Designing a minibinder against the bacterial toxin RelE

This site on RelE posed a problem of mixed chemistry. Its sheet exposed a patch of leucines and a phenylalanine, bordered by arginines, lysines and a few acidic side chains. A binder had to cover the greasy surface while accommodating charges of both signs. The effects I describe were forecast by computer modelling, as were the structures, and real binding may differ.

The target sequence: MYELILSPDAEKALSKLQRSDRKLFKQIASAIDQLAGDPFLGKPLVENLKGFHSYRVRDYRILYEIENKFLRVLILQIQHRKEVYR

The starting binder, 79 residues long: EEEYEMFYRVRFREGGEVVFLDVFFSTRDKELLEEVLRILKEIAKKVKSLKEARKKFEELEELVKDLGDFLIFPKRPLQ

Computed backbone of the complex, before any changes:
Amino acid sequence: MYELILSPDAEKALSKLQRSDRKLFKQIASAIDQLAGDPFLGKPLVENLKGFHSYRVRDYRILYEIENKFLRVLILQIQHRKEVYR
Amino acid sequence: EEEYEMFYRVRFREGGEVVFLDVFFSTRDKELLEEVLRILKEIAKKVKSLKEARKKFEELEELVKDLGDFLIFPKRPLQ
Repeated sequence: MYELILSPDAEKALSKLQRSDRKLFKQIASAIDQLAGDPFLGKPLVENLKGFHSYRVRDYRILYEIENKFLRVLILQIQHRKEVYR
Repeated sequence: EEEYEMFYRVRFREGGEVVFLDVFFSTRDKELLEEVLRILKEIAKKVKSLKEARKKFEELEELVKDLGDFLIFPKRPLQ
């Protein structure tokens, strides 16, 4: 199981959710726990360095980095997905 | 229906510490995603500081804000 670290941006997002939508908070927290167990569940992103992934939970995405060298998952942001149909 | 997603990290050294400026972009237009990535790489080659990079990335964000989901991390503190 990977060590789980939340960025300050991710911590703020979770705190907001815990206060405003407890059911969604629990769903996202459960997803983060699942990522600690298997961080390759998310979609890899195109990047200049490997290790960045995204994972969708309802209308939110969890952006995270896998640091294989240290067996860590860094949760970078939890963000409401913009509805973009252009 | 398919979204194309990218993540780009630029590294800076400030006061002996390594700091990162990260960009996420998601769009339904694969060619736009590739062009945004190309532009980010060009910006990264030219900028000399985190402050300059963030300004340039914010200018790019404004250009594509209606074409995808462009995010810059860490977020700016409110002023």

In the starting model, the binder's first strand made backbone hydrogen bonds to target Val46, while its second and third strands lay against target Arg61, Leu63, Gln77 and Gln79. Each step introduced mutations into the best binder so far, which I call the reference.

Step 1. For binding to RelE, E5M/L71N was predicted to be inconsequential. On the binder's first strand, Met5 gave up the glutamate's hydrogen bond to target Ser54, but rested against target Lys43, Leu45 and Ser54 and kept the backbone pairing. On the third strand, Asn71 only grazed target Gln79, where leucine had packed. The reference stayed.

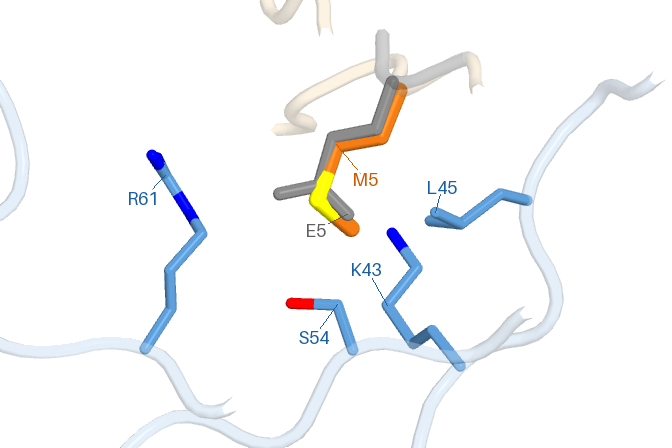
E5M beside target Lys43, Leu45, Ser54 and Arg61, with the old side chain gray, the new one orange and target residues blue. Each close-up shows one of several predicted models, with close polar atoms joined by dashes; only those that persist from model to model count as bonds in the text.

Step 2. Against the reference, Y8M/F24Y came out stronger in predicted binding. Binder Met8 touched target Asn48, as the tyrosine had. On the second strand, Tyr24 kept the ring against target Arg61 and Leu63 and added a hydrogen bond to that arginine. The new hydroxyl offered a plausible explanation, although neither mutation was tested alone. Both were carried forward.

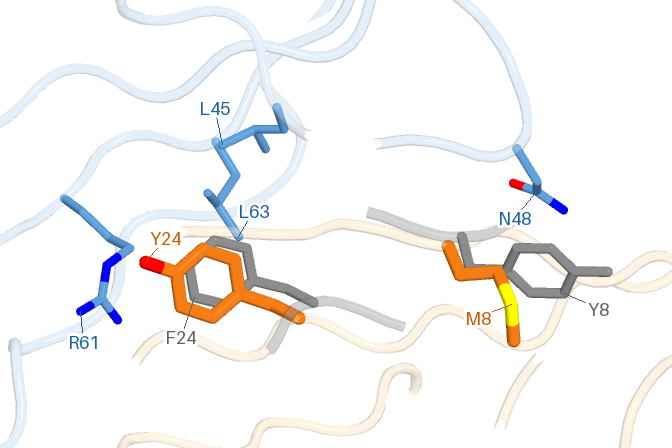
F24Y and Y8M with target Leu45, Asn48, Arg61 and Leu63.

Step 3. F7M was flagged as a possible gain in modelled affinity. In the reference, binder Phe7 lay on target Leu45 and Phe52; methionine kept both and also reached Leu76, perhaps because a flexible chain fitted this patch better. Salt bridges also formed from binder Glu3 and Glu5 to target Arg61, and from binder Arg9 to target Glu65. This became the reference.

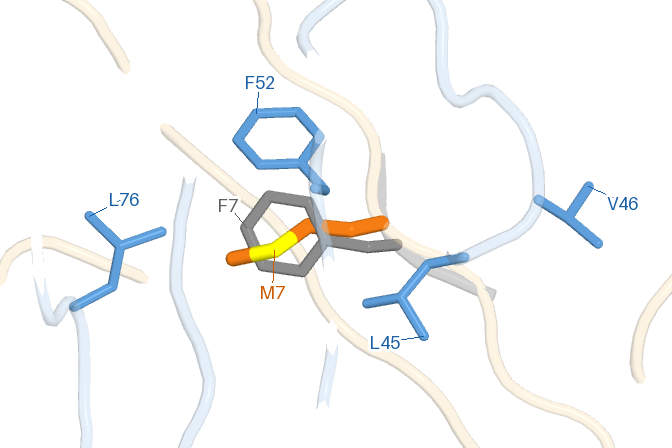
F7M among target Leu45, Val46, Phe52 and Leu76.

Step 4. For binding, E5V/L67D/L78W was computed to be very harmful, and it was discarded. The binder could no longer be placed reliably. Valine could not supply binder Glu5's salt bridges to target Lys43 and Arg61, but methionine had been tolerated there earlier. The cause could equally have involved binder Leu67, which had leaned on target Arg86, or the added bulk at loop position 78.

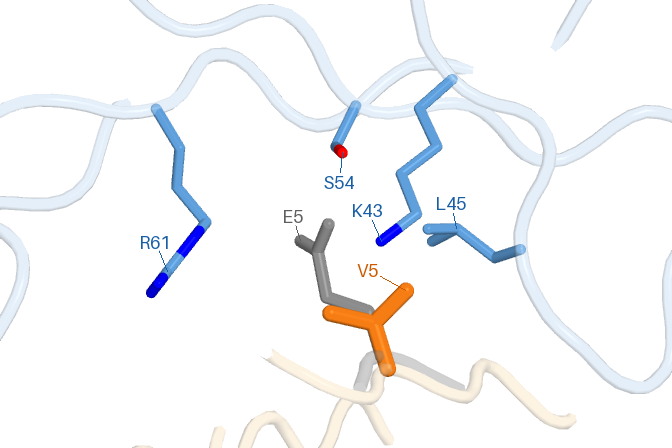
E5V laid onto the earlier design's pose, with target Lys43, Leu45, Ser54 and Arg61.

Step 5. Compared with the reference, M6F/R13L was expected to bind more weakly. Binder Met6 had packed against target Val46, which the stiffer phenylalanine hardly reached, and binder Glu5 lost its salt bridge to target Arg61. Binder position 13 made no steady contact in either form, though an indirect effect remained possible. Neither mutation was kept.

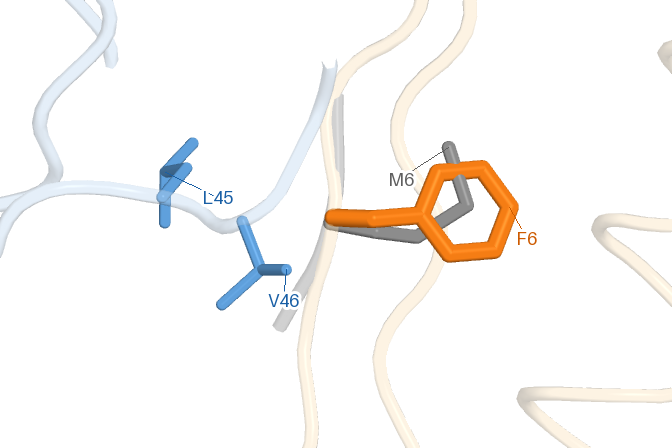
M6F next to target Leu45 and Val46.

Step 6. L67F registered as possibly neutral for predicted affinity. On the binder's second helix, phenylalanine lay against target Arg86 just as leucine had, suggesting that either nonpolar side chain could serve. Binder Glu3 picked up a salt bridge to target Arg56 without evident benefit, and the reference stood.

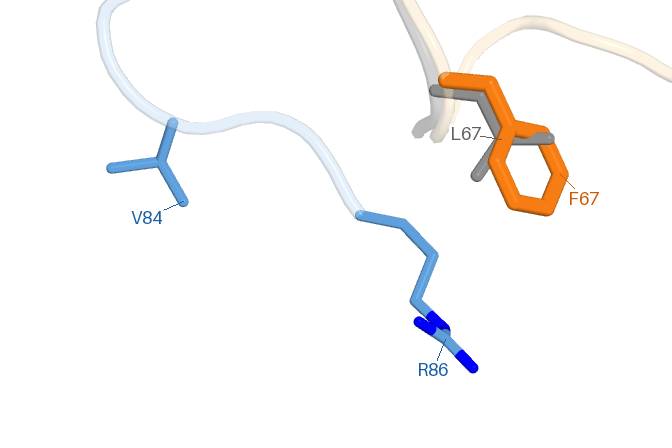
L67F near target Val84 and Arg86.

Step 7. R9A/Y24T/L67N was predicted to harm binding severely, and was dropped. No dependable complex emerged. Binder Arg9 had covered target Phe52 and paired with Glu65, while binder Tyr24 had spanned target Leu45, Arg61 and Leu63. Shortening both probably removed packing and polar bonds together, although the change at position 67 could have contributed.

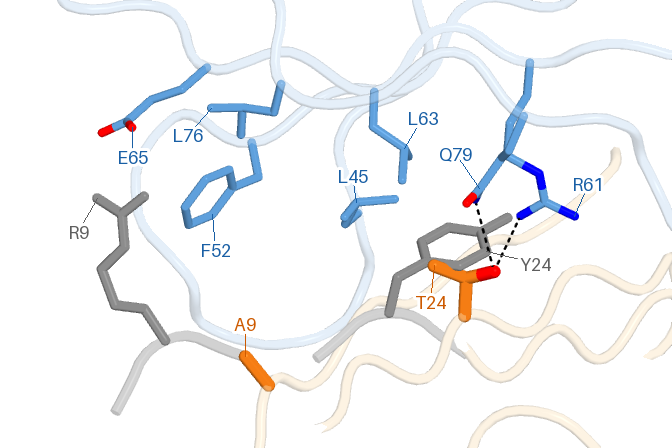
Y24T and R9A with target Leu45, Phe52, Arg61, Leu63, Glu65, Leu76 and Gln79.

Step 8. Set against the reference, L71K was far weaker in modelled binding. Binder Leu71 had rested on target Gln79; with lysine there, the binder's placement became uncertain. Since neutral asparagine had been tolerated in step 1, the likelier trouble was a positive charge near the target's basic residues. Leucine stayed.

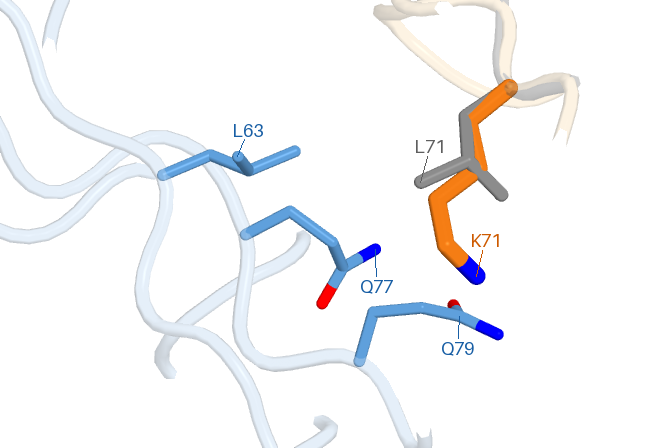
L71K laid onto the earlier design's pose, with target Leu63, Gln77 and Gln79.

Step 9. M7T/R9H/D69K was flagged for a possible large loss of computed affinity. The model gave no trustworthy arrangement, so I could reason only from the old contacts. Binder positions 7 and 9 lost the long side chains that had covered target Phe52, and binder Asp69, which had paired with target Arg61, reversed its charge. Any of these might have mattered, and none was kept.

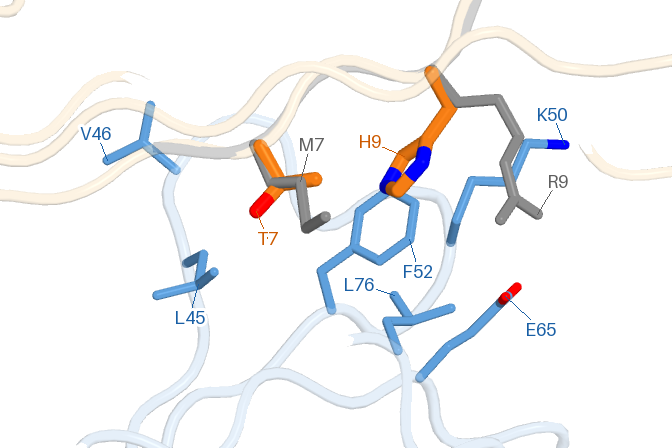
M7T and R9H laid onto the earlier design's pose, with target Leu45, Val46, Lys50, Phe52, Glu65 and Leu76.

Step 10. For binding to the target, D69E/P74K was expected to be very damaging, and it was rejected. The binding geometry was left unresolved. Binder Asp69 had engaged target Arg61 and the backbone of Lys82, an arrangement that a longer acid might not fit. Alternatively, replacing binder Pro74, which only brushed target Asp9, might have altered the third strand's shape.

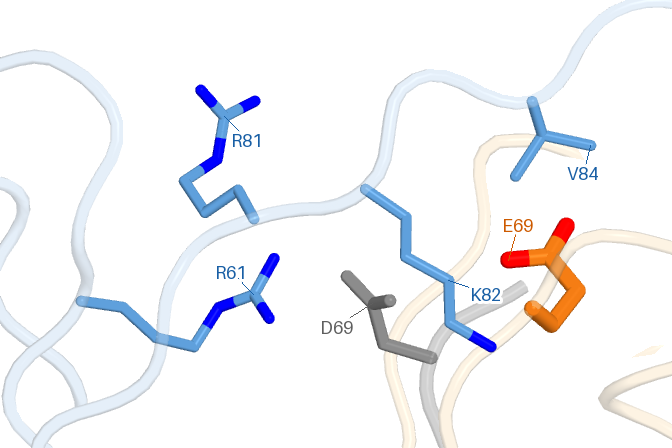
D69E laid onto the earlier design's pose, with target Arg61, Arg81, Lys82 and Val84.

Step 11. Relative to the reference, R9N/L37R gave much weaker predicted binding, with no convincing docked structure. Asparagine was uncharged and probably too short to replace binder Arg9 at target Phe52 and Glu65. On the binder's first helix, Leu37 had only skimmed target Val46 and Glu47, but arginine there might have disturbed the binder's own packing. The reference held.

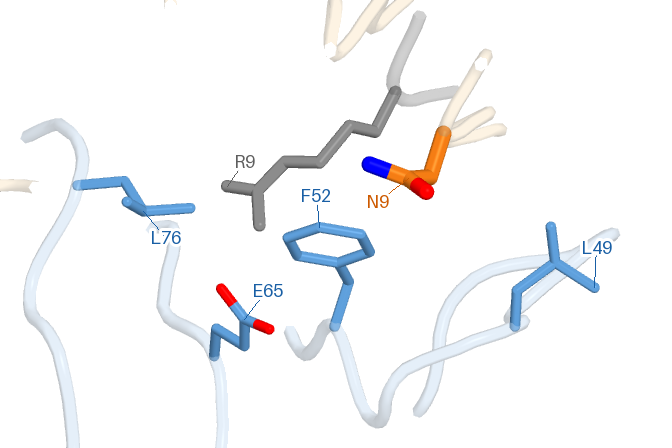
R9N with target Leu49, Phe52, Glu65 and Leu76.

Step 12. M7R/D66M drew a flag for a possible steep fall in modelled affinity. The binder found no settled position. Its Met7 had sat among target Leu45, Phe52 and Leu76, where burying a charge would presumably be costly. Binder Asp66 had no steady target contact, making it the less likely cause. Both mutations were set aside.

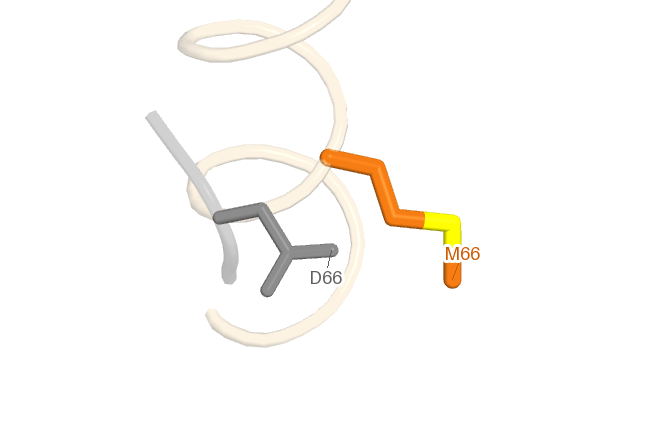
D66M laid onto the earlier design's pose, with no target residue close enough to be drawn.

Step 13. For binding, K41E was computed to be highly detrimental. Lys41, on the binder's first helix, had formed a salt bridge with target Glu47, and this mutation alone left the complex without a reliable structure. The natural inference was that attraction had turned into repulsion. Lysine was retained.

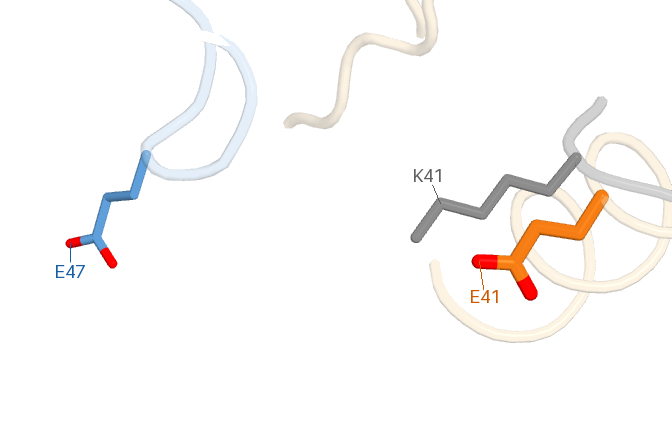
K41E with target Glu47.

Step 14. Versus the reference, V10A/F20Y/K75L was predicted to bind more strongly. Binder Lys75 had contacted target Asp9, whereas leucine lay loosely near target Ser7, Leu74 and Leu76. Binder Leu78 now settled onto target Ile5 and Leu74, and binder Leu71 reached target Gln77, suggesting a better seated tail. Binder positions 10 and 20 made no steady target contact but might have helped indirectly. All three mutations were carried forward.

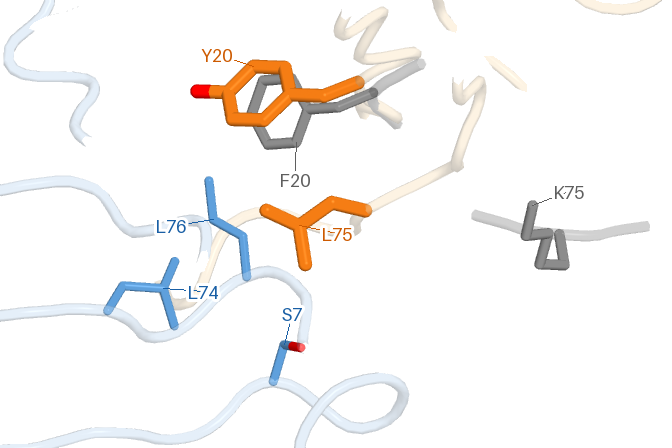
K75L and F20Y, with the old binder laid onto the new pose, beside target Ser7, Leu74 and Leu76.

Step 15. L71K, on this new reference, was flagged as a possible loss of predicted affinity. The lysine still touched target Gln79 but no longer Gln77, and binder Leu78 came off target Ile5 and Leu74. The penalty was milder than in step 8, yet again suggested that a positive side chain suited this spot poorly. It was not adopted.

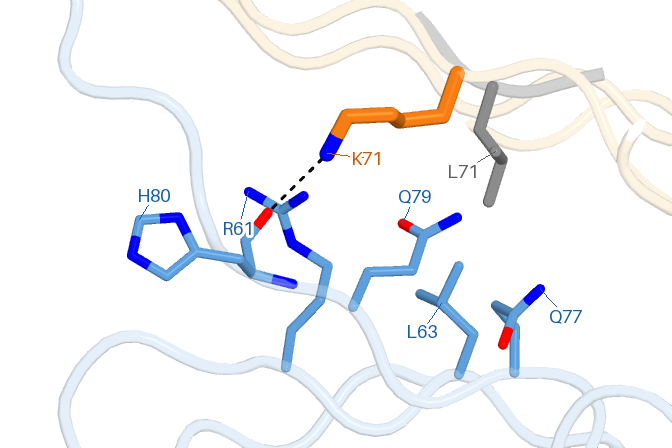
L71K among target Arg61, Leu63, Gln77, Gln79 and His80.

Step 16. R9E was modelled as very harmful to binding. The binder lost both the arginine's packing against target Phe52 and its salt bridge to target Glu65. Glutamate paired with target Lys50 instead, but that apparently could not replace a side chain that had served a nonpolar neighbour and an acidic one at once. Arginine stayed.

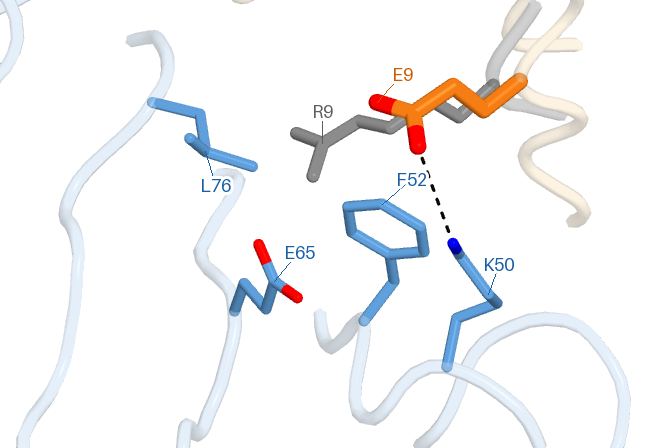
R9E with target Lys50, Phe52, Glu65 and Leu76.

Step 17. Next to the reference, R28T/A44V/L78V was weaker in expected binding. Binder Arg28, in a loop, had packed against target Tyr85 and bonded to its backbone; threonine touched target Val84 instead. The shorter binder Val78 lost target Ile5 and Leu74, while binder position 44 remained out of contact. Either loop mutation could have explained the decline, and the reference was unchanged.

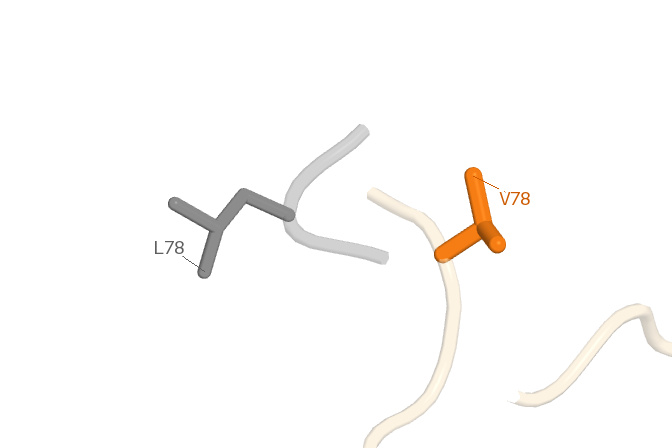
L78V, with the old binder laid onto the new pose and no target residue near enough to be drawn.

Step 18. E3S/L37A was flagged for a possible major loss of computed affinity. Binder Glu3 had paired with target Arg61 and made a backbone hydrogen bond to target Lys43, and serine kept neither. Binder Ala37 lost the leucine's packing against target Glu47, and binder Leu78 lifted away too. These losses could not be weighed separately, and neither mutation was kept.

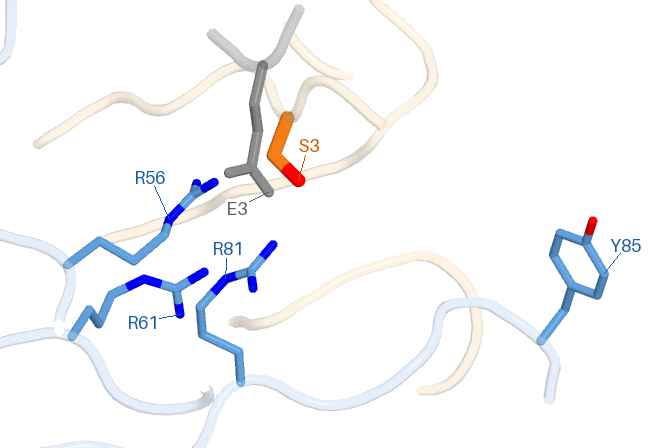
E3S with target Arg56, Arg61, Arg81 and Tyr85.

The best design was therefore the one from step 14, carrying F7M/Y8M/V10A/F20Y/F24Y/K75L. It was predicted to bind far better than the start, with a confidently modelled interface.

Its sequence: EEEYEMMMRARFREGGEVVYLDVYFSTRDKELLEEVLRILKEIAKKVKSLKEARKKFEELEELVKDLGDFLIFPLRPLQ

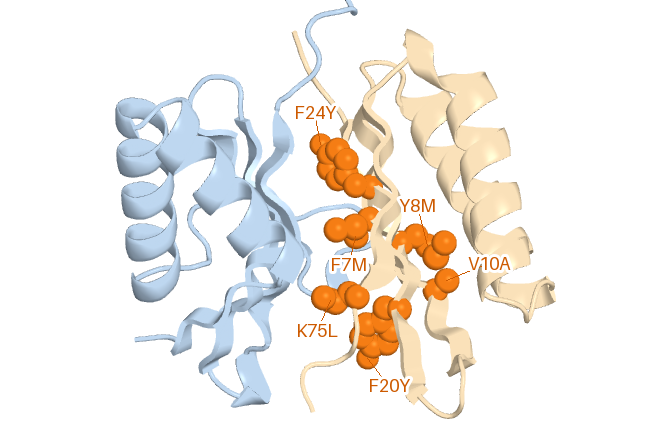
The whole final complex, with the target pale blue, the binder pale orange and side chains that differ from the start as orange spheres.

So what did RelE want from a binder? At the centre, the predictions favored a strand paired with the backbone of target Val46, with methionine at binder position 7 covering target Leu45, Phe52 and Leu63. That methionine was the only gain traced to a single mutation. The favored design also had methionine at 6 against target Val46, tyrosine at 24 bonded to target Arg61, and nonpolar side chains at 71, 73 and 78 extending across the sheet to target Ile5 and Leu74.

Around that centre, the predictions favored charges matched locally. The clearest cases were binder Arg9 opposite target Glu65 and binder Lys41 opposite target Glu47. Binder Glu3 and Asp69 faced target Arg61, though their value was inferred only from combined mutations, while positions 5 and 67 tolerated some substitution. The predictions argued against acids at binder positions 9 and 41 and lysine at 71 and, less certainly, against polar residues at 7 or shorter side chains at 3, 24, 37 and 78.